Interviewer: A loop aspartate sits beside a patch of aromatic rings on our target, a winged helix-turn-helix transcriptional regulator from Chloroflexota.

The target's sequence is MSAQGSAAHDPFEALADPTRRAILDLLRRRETRTAGELAAAFPRISRPAVSRHLRVLREAGFVMAEEAGRERRYRLNAAALARMHRDWFARFTPLWEASLAQLKQRAEASERRTKRTPPRRRASG

The starting minibinder's is SPMSFEEVFKKAKDLLSREPDPEKALKLAKRYVEFVAERVEKGEYDWWDLLILKGYVLRYLERRDEEAAREFQEFIEEALERLRERMERRRR

Predicted complex (target, then binder):
Amino acid sequence: MSAQGSAAHDPFEALADPTRRAILDLLRRRETRTAGELAAAFPRISRPAVSRHLRVLREAGFVMAEEAGRERRYRLNAAALARMHRDWFARFTPLWEASLAQLKQRAEASERRTKRTPPRRRASG
Amino acid sequence: SPMSFEEVFKKAKDLLSREPDPEKALKLAKRYVEFVAERVEKGEYDWWDLLILKGYVLRYLERRDEEAAREFQEFIEEALERLRERMERRRR
């Protein structure tokens, strides 16, 4: 039961759309933007659709809105994103970087020693 | 027409939420991982889509059955590794 919060949306669902991820990236590069400024970056998407994406991101806690005069400006919730990255995604950044190194290492190890079995769990049976 | 990842993800959430048996939920989650991984390999989805599914499923299973979560963790790590290897072989 949310009393005053806007975190009604599942954070994984909020990130499941490439447009919403692109909006977050734009906000990362610049401290605040209006919905109009964000909509200009996505000319194939209607202004109401951009506003709906921002609402989803706000409700998931990734974006904050502030009033500046008669306009609403949006900014990244950097702490929430850092938490998501640390908890769920950072483990794969080293994996992806290491995959090219592993390919080179496997080729070199194959030429030097091929008798060593990679660590594996023995399947029963 | 091909479904977007967001549509697939919402369906996975709905089906998992309605499955009371953790072993059946685990099997369902594995099928979704295979489905999404195939589409990542084809360029239809991106790696972020598979990572999003992984995070959701782990959080979901950890709240229901730690053994199922551990088994899914092993499964998804192996699936990600196999996908990476296949995609690297195709880039030649």

How do they meet?

Designer: That aspartate is the target's D10, and its rings include F12, W88, F89 and F92. The binder lays helix 3 across them, with helices 1 and 4 alongside. Every structure and binding effect here is inferred by computation, not observed. Each step alters the template, the best design so far, and position numbers in swaps refer to the binder.

Interviewer: We begin with F to W at position 9, I to M at position 52, R to K at position 59 and E to Q at position 77. What do those residues touch?

Designer: F9 and I52 rest on the target's F12 and A16, R59 pairs with its D10, and E77 meets its F92. The swaps are predicted to impair binding severely. No reliable pose emerges, so none can be singled out.

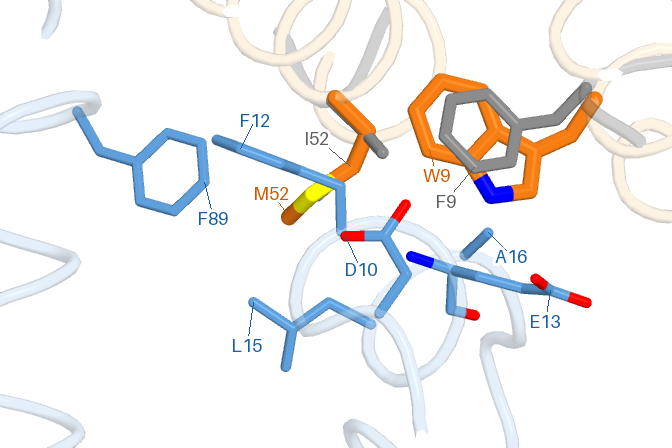
I to M at position 52 and F to W at position 9, overlaid on the earlier pose near target F12 and A16, with old side chains gray, new ones orange and target residues blue. Here and below, any dashes link polar atoms that lie close in one sampled model; the description keeps to bonds found in a majority of the models.

Interviewer: What about F to W at position 5, K to L at position 10, L to V at position 51 and E to G at position 62?

Designer: These residues meet the target's A16, E13, F89 and, faintly, W88, respectively. The variant is a far poorer predicted binder, with no dependable placement. Losing K10's salt bridge or putting flexible glycine in a helix might contribute.

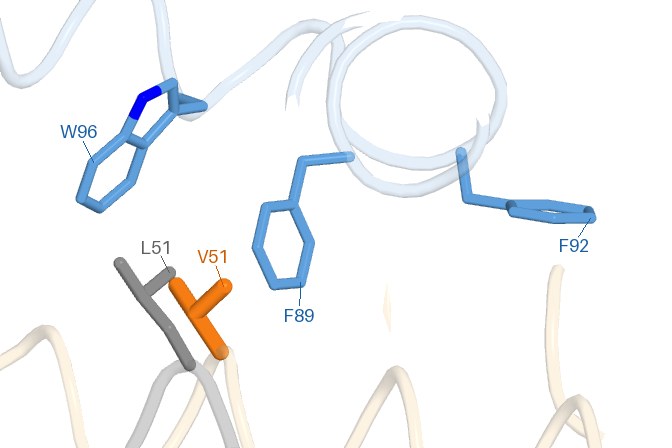
L to V at position 51, near target F89, F92 and W96.

Interviewer: And K to H at position 10, G to M at position 55, Y to L at position 56 and R to L at position 59?

Designer: K10 pairs with the target's E13, while the others, in helix 3, surround its F12. The set is predicted to be strongly deleterious, and the pose is uncertain. Methionine may not fit where glycine sat, and leucine cannot form arginine's salt bridge.

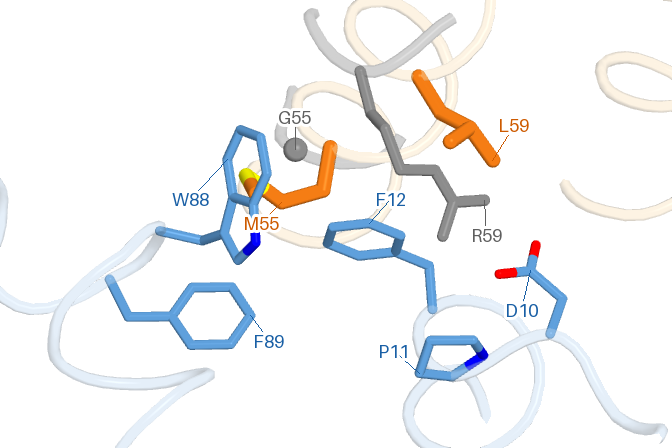
R to L at position 59 and G to M at position 55, overlaid on the earlier pose near target D10, F12 and W88.

Interviewer: Next come F to I at position 9, K to Y at position 10, I to T at position 52 and Y to V at position 56.

Designer: F9, I52 and Y56 enclose the target's F12, and K10 holds its E13. This design is predicted to bind much more weakly. It has no trustworthy pose, but smaller side chains plausibly leave that ring poorly covered.

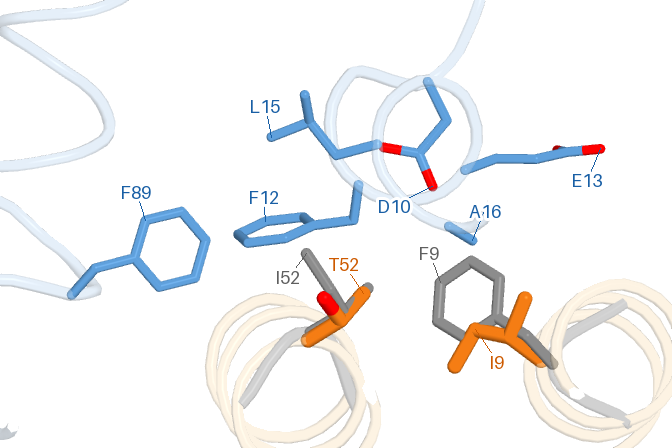
I to T at position 52 and F to I at position 9, overlaid on the earlier pose near target F12, L15 and A16.

Interviewer: How about E to Q at position 6, L to E at position 51, R to M at position 59 and E to M at position 77?

Designer: E6, in helix 1, pairs with the target's R20 but lies near its acidic E13 and D17. L51 and E77 touch target F92, and R59 pairs with D10. The swaps are predicted to impair binding. The pose moves, the D10 pairing disappears, and Q6, E51 and M77 only graze the target. A charge at position 51 probably suits its aromatic surroundings poorly.

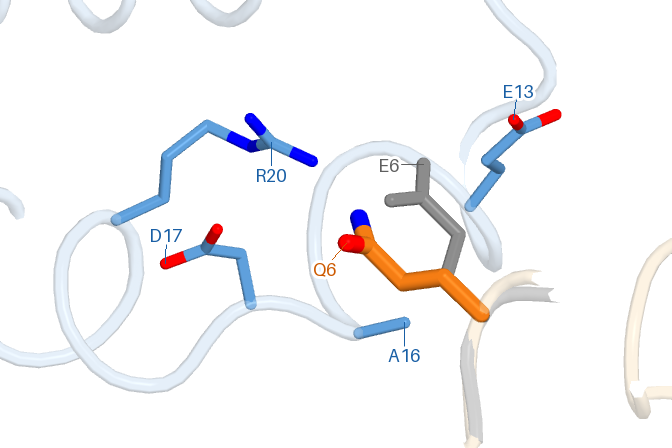
E to Q at position 6, with the old binder overlaid on the new pose, near target E13, D17 and R20.

Interviewer: And E to L at position 6, alone?

Designer: Again the old glutamate lies on the target's A16, attracted by R20 and repelled by E13 and D17. The swap is predicted to be beneficial, and it enters the template. L6 nestles against target A16 and D17. Nonpolar packing without the repulsion apparently outweighs the lost salt bridge.

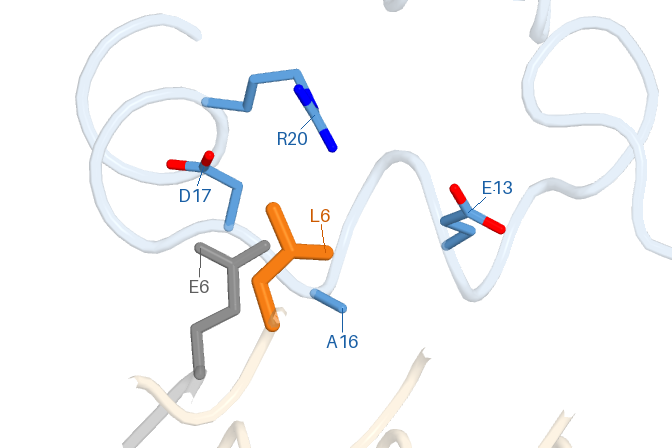
E to L at position 6, near target E13, A16, D17 and R20.

Interviewer: Now F to A at position 9, W to V at position 47, W to M at position 48 and R to H at position 63?

Designer: F9 covers the target's F12, E13 and A16, and W48 its R21 and F89. The others make no lasting contact. The result is a much poorer predicted binder, lacking a credible pose. Removing so much aromatic bulk could hurt the interface or the binder's own fold.

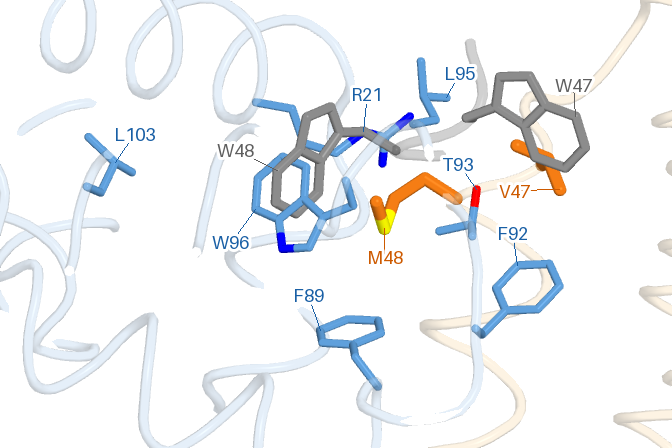
W to M at position 48 and W to V at position 47, near target R21, F89 and W96.

Interviewer: What does R to Q at position 59 do?

Designer: The arginine pairs with the target's D10 and leans on its F12 and W88. With glutamine, the design is predicted to bind more weakly. Q59 still reaches both rings but has no salt bridge, suggesting that the charge matters.

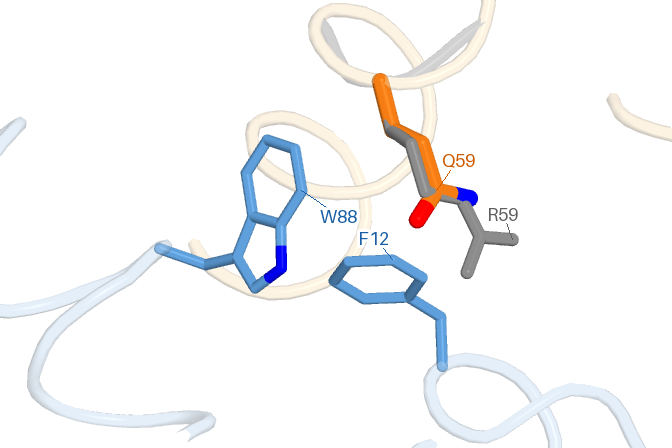
R to Q at position 59, with the old binder overlaid on the new pose, near target F12 and W88.

Interviewer: Take F to R at position 5, D to N at position 46, L to P at position 51 and E to K at position 62.

Designer: F5 and L51 touch the target's A16 and F89, while loop residue D46 and E62 pair with its R21 and R91. Together the swaps are predicted to impair binding greatly, leaving the pose unresolved. Both acids are gone, and proline may distort helix 3.

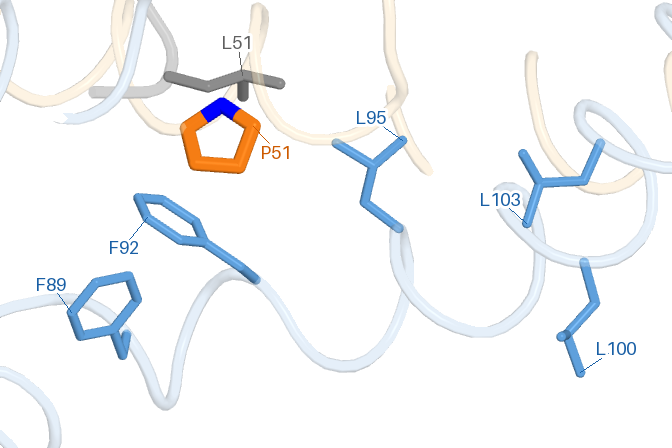
L to P at position 51, near target F89, F92 and L95.

Interviewer: Then K to R at position 13, W to M at position 48, K to M at position 54 and E to R at position 77?

Designer: K13 pairs with the target's D10 and E13, W48 lies against its R21 and F89, and K54 and E77 flank its F92. This combination is predicted to improve binding and becomes the template. R13 keeps the E13 pairing, M48 and M54 keep their predecessors' partners, and R77 reaches target L95. Methionine may suit F92 better than charged lysine does, though no swap is isolated.

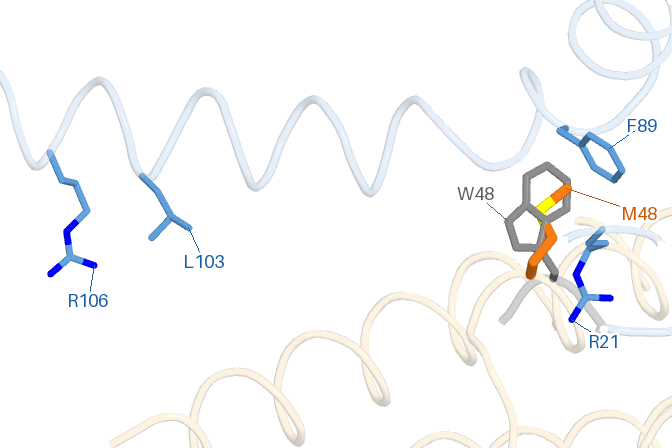
W to M at position 48, near target R21 and F89.

Interviewer: What of K to H at position 10, M to Y at position 48, L to F at position 51 and E to Y at position 62?

Designer: K10 now just brushes the target's E13, M48 and L51 share its F89, and E62 pairs with its R91. The set is predicted to be deleterious. F51 reaches target W96, but Y48 leaves F89 and Y62 finds no partner. Those losses may outweigh the gain.

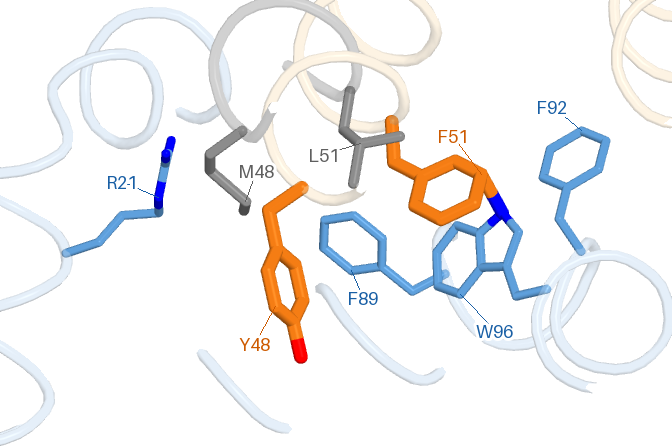
L to F at position 51 and M to Y at position 48, near target R21, F89, F92 and W96.

Interviewer: And K to S at position 10, L to F at position 51, E to F at position 62 and L to V at position 80?

Designer: K10 skims the target's E13, E62 holds its R91, and both leucines touch its F92. This is a poorer predicted binder. F51 and V80 settle against target W96 instead, and the R91 pairing goes. Uncovering F92 may be part of the cost.

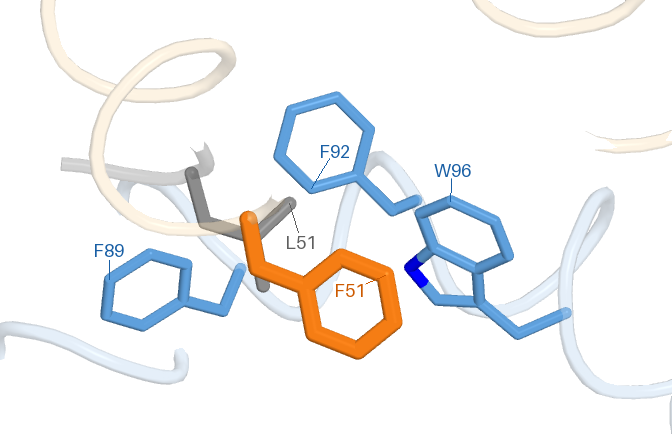
L to F at position 51, near target F89, F92 and W96.

Interviewer: Consider D to L at position 46, M to F at position 48, I to V at position 52 and L to F at position 80.

Designer: D46 now only grazes the target's R21. M48 and I52 contact its R21 and F89, and L80, in helix 4, its F92. The variant is predicted to bind more tightly, so all these swaps carry forward. In a shifted pose, F48 adds target L15 and W96, F80 adds L95, and V52 stays on F12, L15, A16 and F89. L46 remains marginal. The new rings probably fill the nonpolar surface better, though the credit cannot be divided.

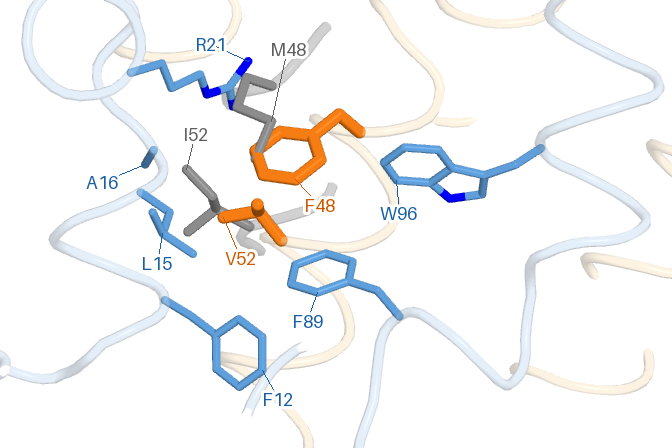
I to V at position 52 and M to F at position 48, near target L15, F89 and W96.

Interviewer: What about V to I at position 52, R to K at position 59, F to L at position 80 and R to Q at position 90?

Designer: V52 sits among the target's F12, L15 and F89, R59 spans its D10, P11 and F12, and F80 covers its F92 and L95. R90 has no steady partner. The swaps are predicted to impair binding. I52 keeps valine's contacts and K59 the salt bridge, but K59 loses target P11 and L80 loses L95. Thinner packing may be responsible.

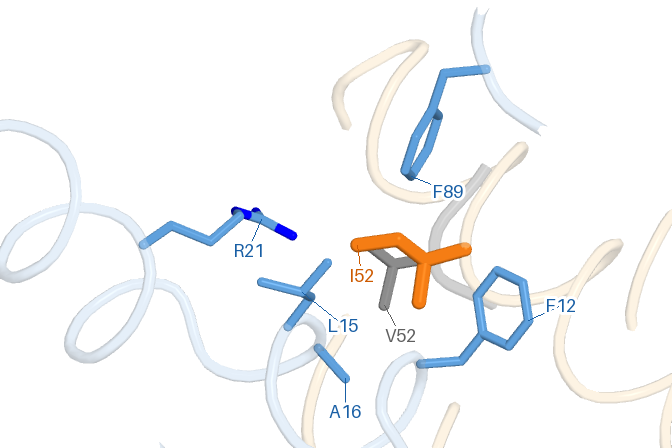
V to I at position 52, near target F12, L15, A16 and F89.

Interviewer: Next, F to I at position 48, D to E at position 49, L to V at position 51 and Y to F at position 56?

Designer: F48 and L51 share the target's F89 and W96, D49 pairs with its R21, and Y56 lies over its D10, F12 and E13. The set is predicted to be neutral, and the template stays. I48 retains only target R21, E49 keeps the salt bridge, V51 trades W96 for packing on W88, and F56 preserves tyrosine's contacts. The contacts don't explain why losing the ring at position 48 is tolerated here.

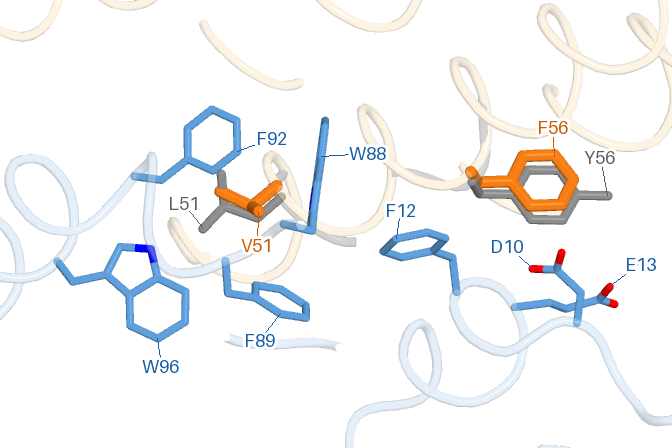
L to V at position 51 and Y to F at position 56, near target F12, W88, F89 and F92.

Interviewer: And G to A at position 43, F to Y at position 48, L to F at position 58 and R to Q at position 59?

Designer: G43, in a loop, brushes the target's R106, F48 reaches its L15 and R21, L58 rests on W88, and R59 pairs with D10. This design is predicted to bind far more weakly. A43 loses touch, F58 stays on W88, Y48 leaves L15 and R21, and Q59 offers D10 only a hydrogen bond. The missing charge likely contributes, as it seems to with glutamine alone.

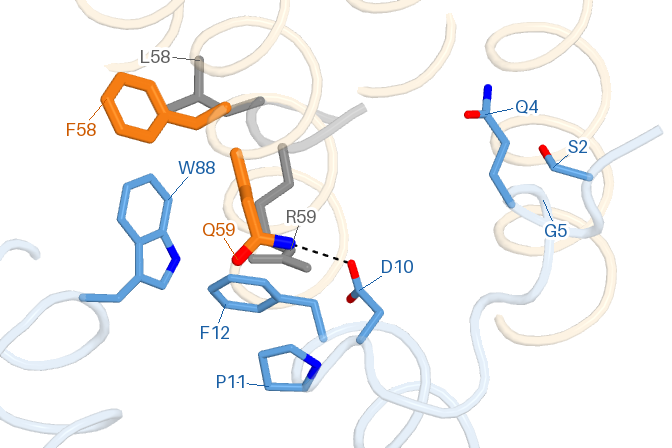
R to Q at position 59 and L to F at position 58, near target D10, F12 and W88.

Interviewer: How do L to I at position 51, G to A at position 55, L to F at position 58 and E to Q at position 62 fare?

Designer: L51's backbone hydrogen-bonds to the target's W88, which G55 skims and L58 rests on. E62 now has no stable contact. The swaps are predicted to be deleterious. A55 wedges among the target's rings and F58 gains R91, but the pose shifts, the hydrogen bond goes and binder F48 leaves target L15. Added bulk may push helix 3 out of place.

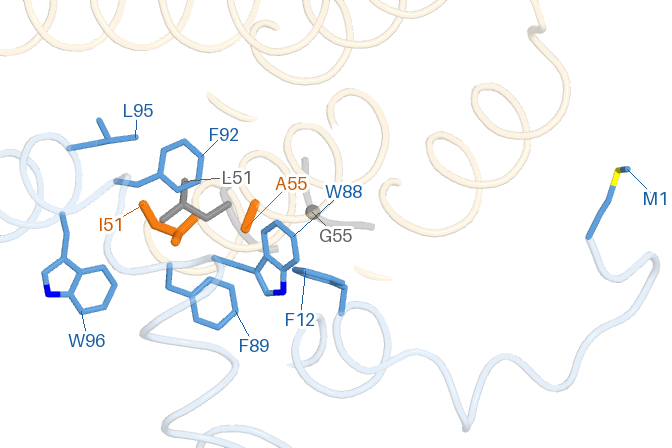
L to I at position 51 and G to A at position 55, near target F12, W88, F89 and F92.

Interviewer: And R to V at position 59?

Designer: Arginine here links the target's D10, P11 and F12. Valine makes a far poorer predicted binder. It touches only F12, and as the pose moves, binder L6 leaves target P18 and F48 leaves L15. A long, positive side chain seems to anchor the whole arrangement.

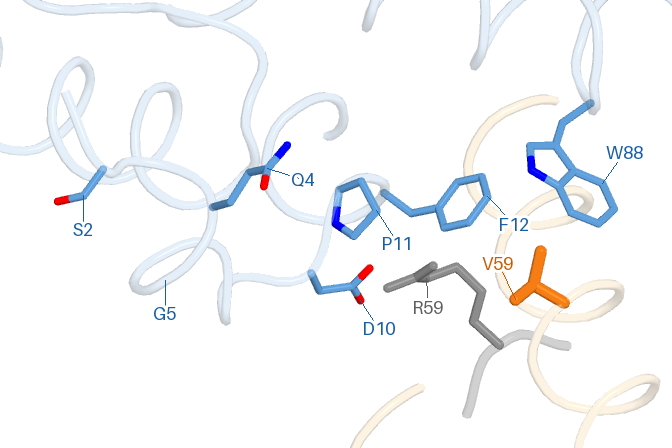
R to V at position 59, near target D10, P11 and F12.

Interviewer: Which design comes out best?

Designer: The template carrying L6, R13, L46, F48, V52, M54, R77 and F80. It is predicted to bind far more tightly than the start, with a confidently modelled interface.

Its sequence is SPMSFLEVFKKARDLLSREPDPEKALKLAKRYVEFVAERVEKGEYLWFDLLVLMGYVLRYLERRDEEAAREFQEFIREAFERLRERMERRRR

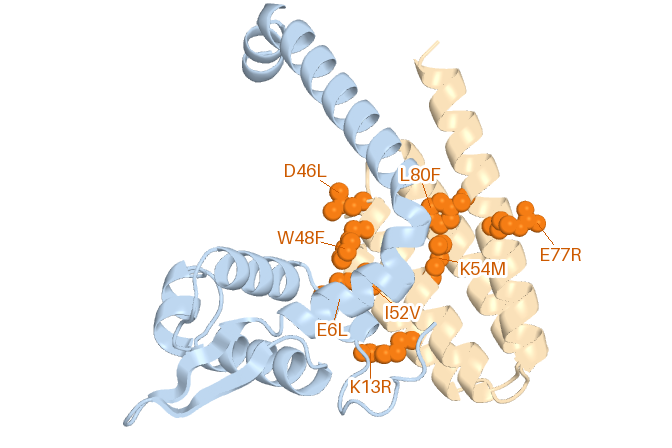
The final complex, with the target pale blue, the binder pale orange and side chains that differ from the start as orange spheres.

Interviewer: So what does this target want?

Designer: The predictions favor a nonpolar core edged with matched charges. The clearest preferences are arginine at position 59, facing target D10, and leucine over glutamate at position 6, beside target A16 and D17.

The rest comes from grouped swaps and is less certain. Nonpolar residues at positions 48, 51, 52, 54 and 80 cover the target's L15, F89, F92, L95 and W96, and rings at positions 9 and 56 lie by its E13. Arginine at position 13 pairs with that E13, and an acid at position 49 with target R21. Above all, the predictions argue against an uncharged position 59 and, more tentatively, against charge or proline at position 51 and added bulk at position 55.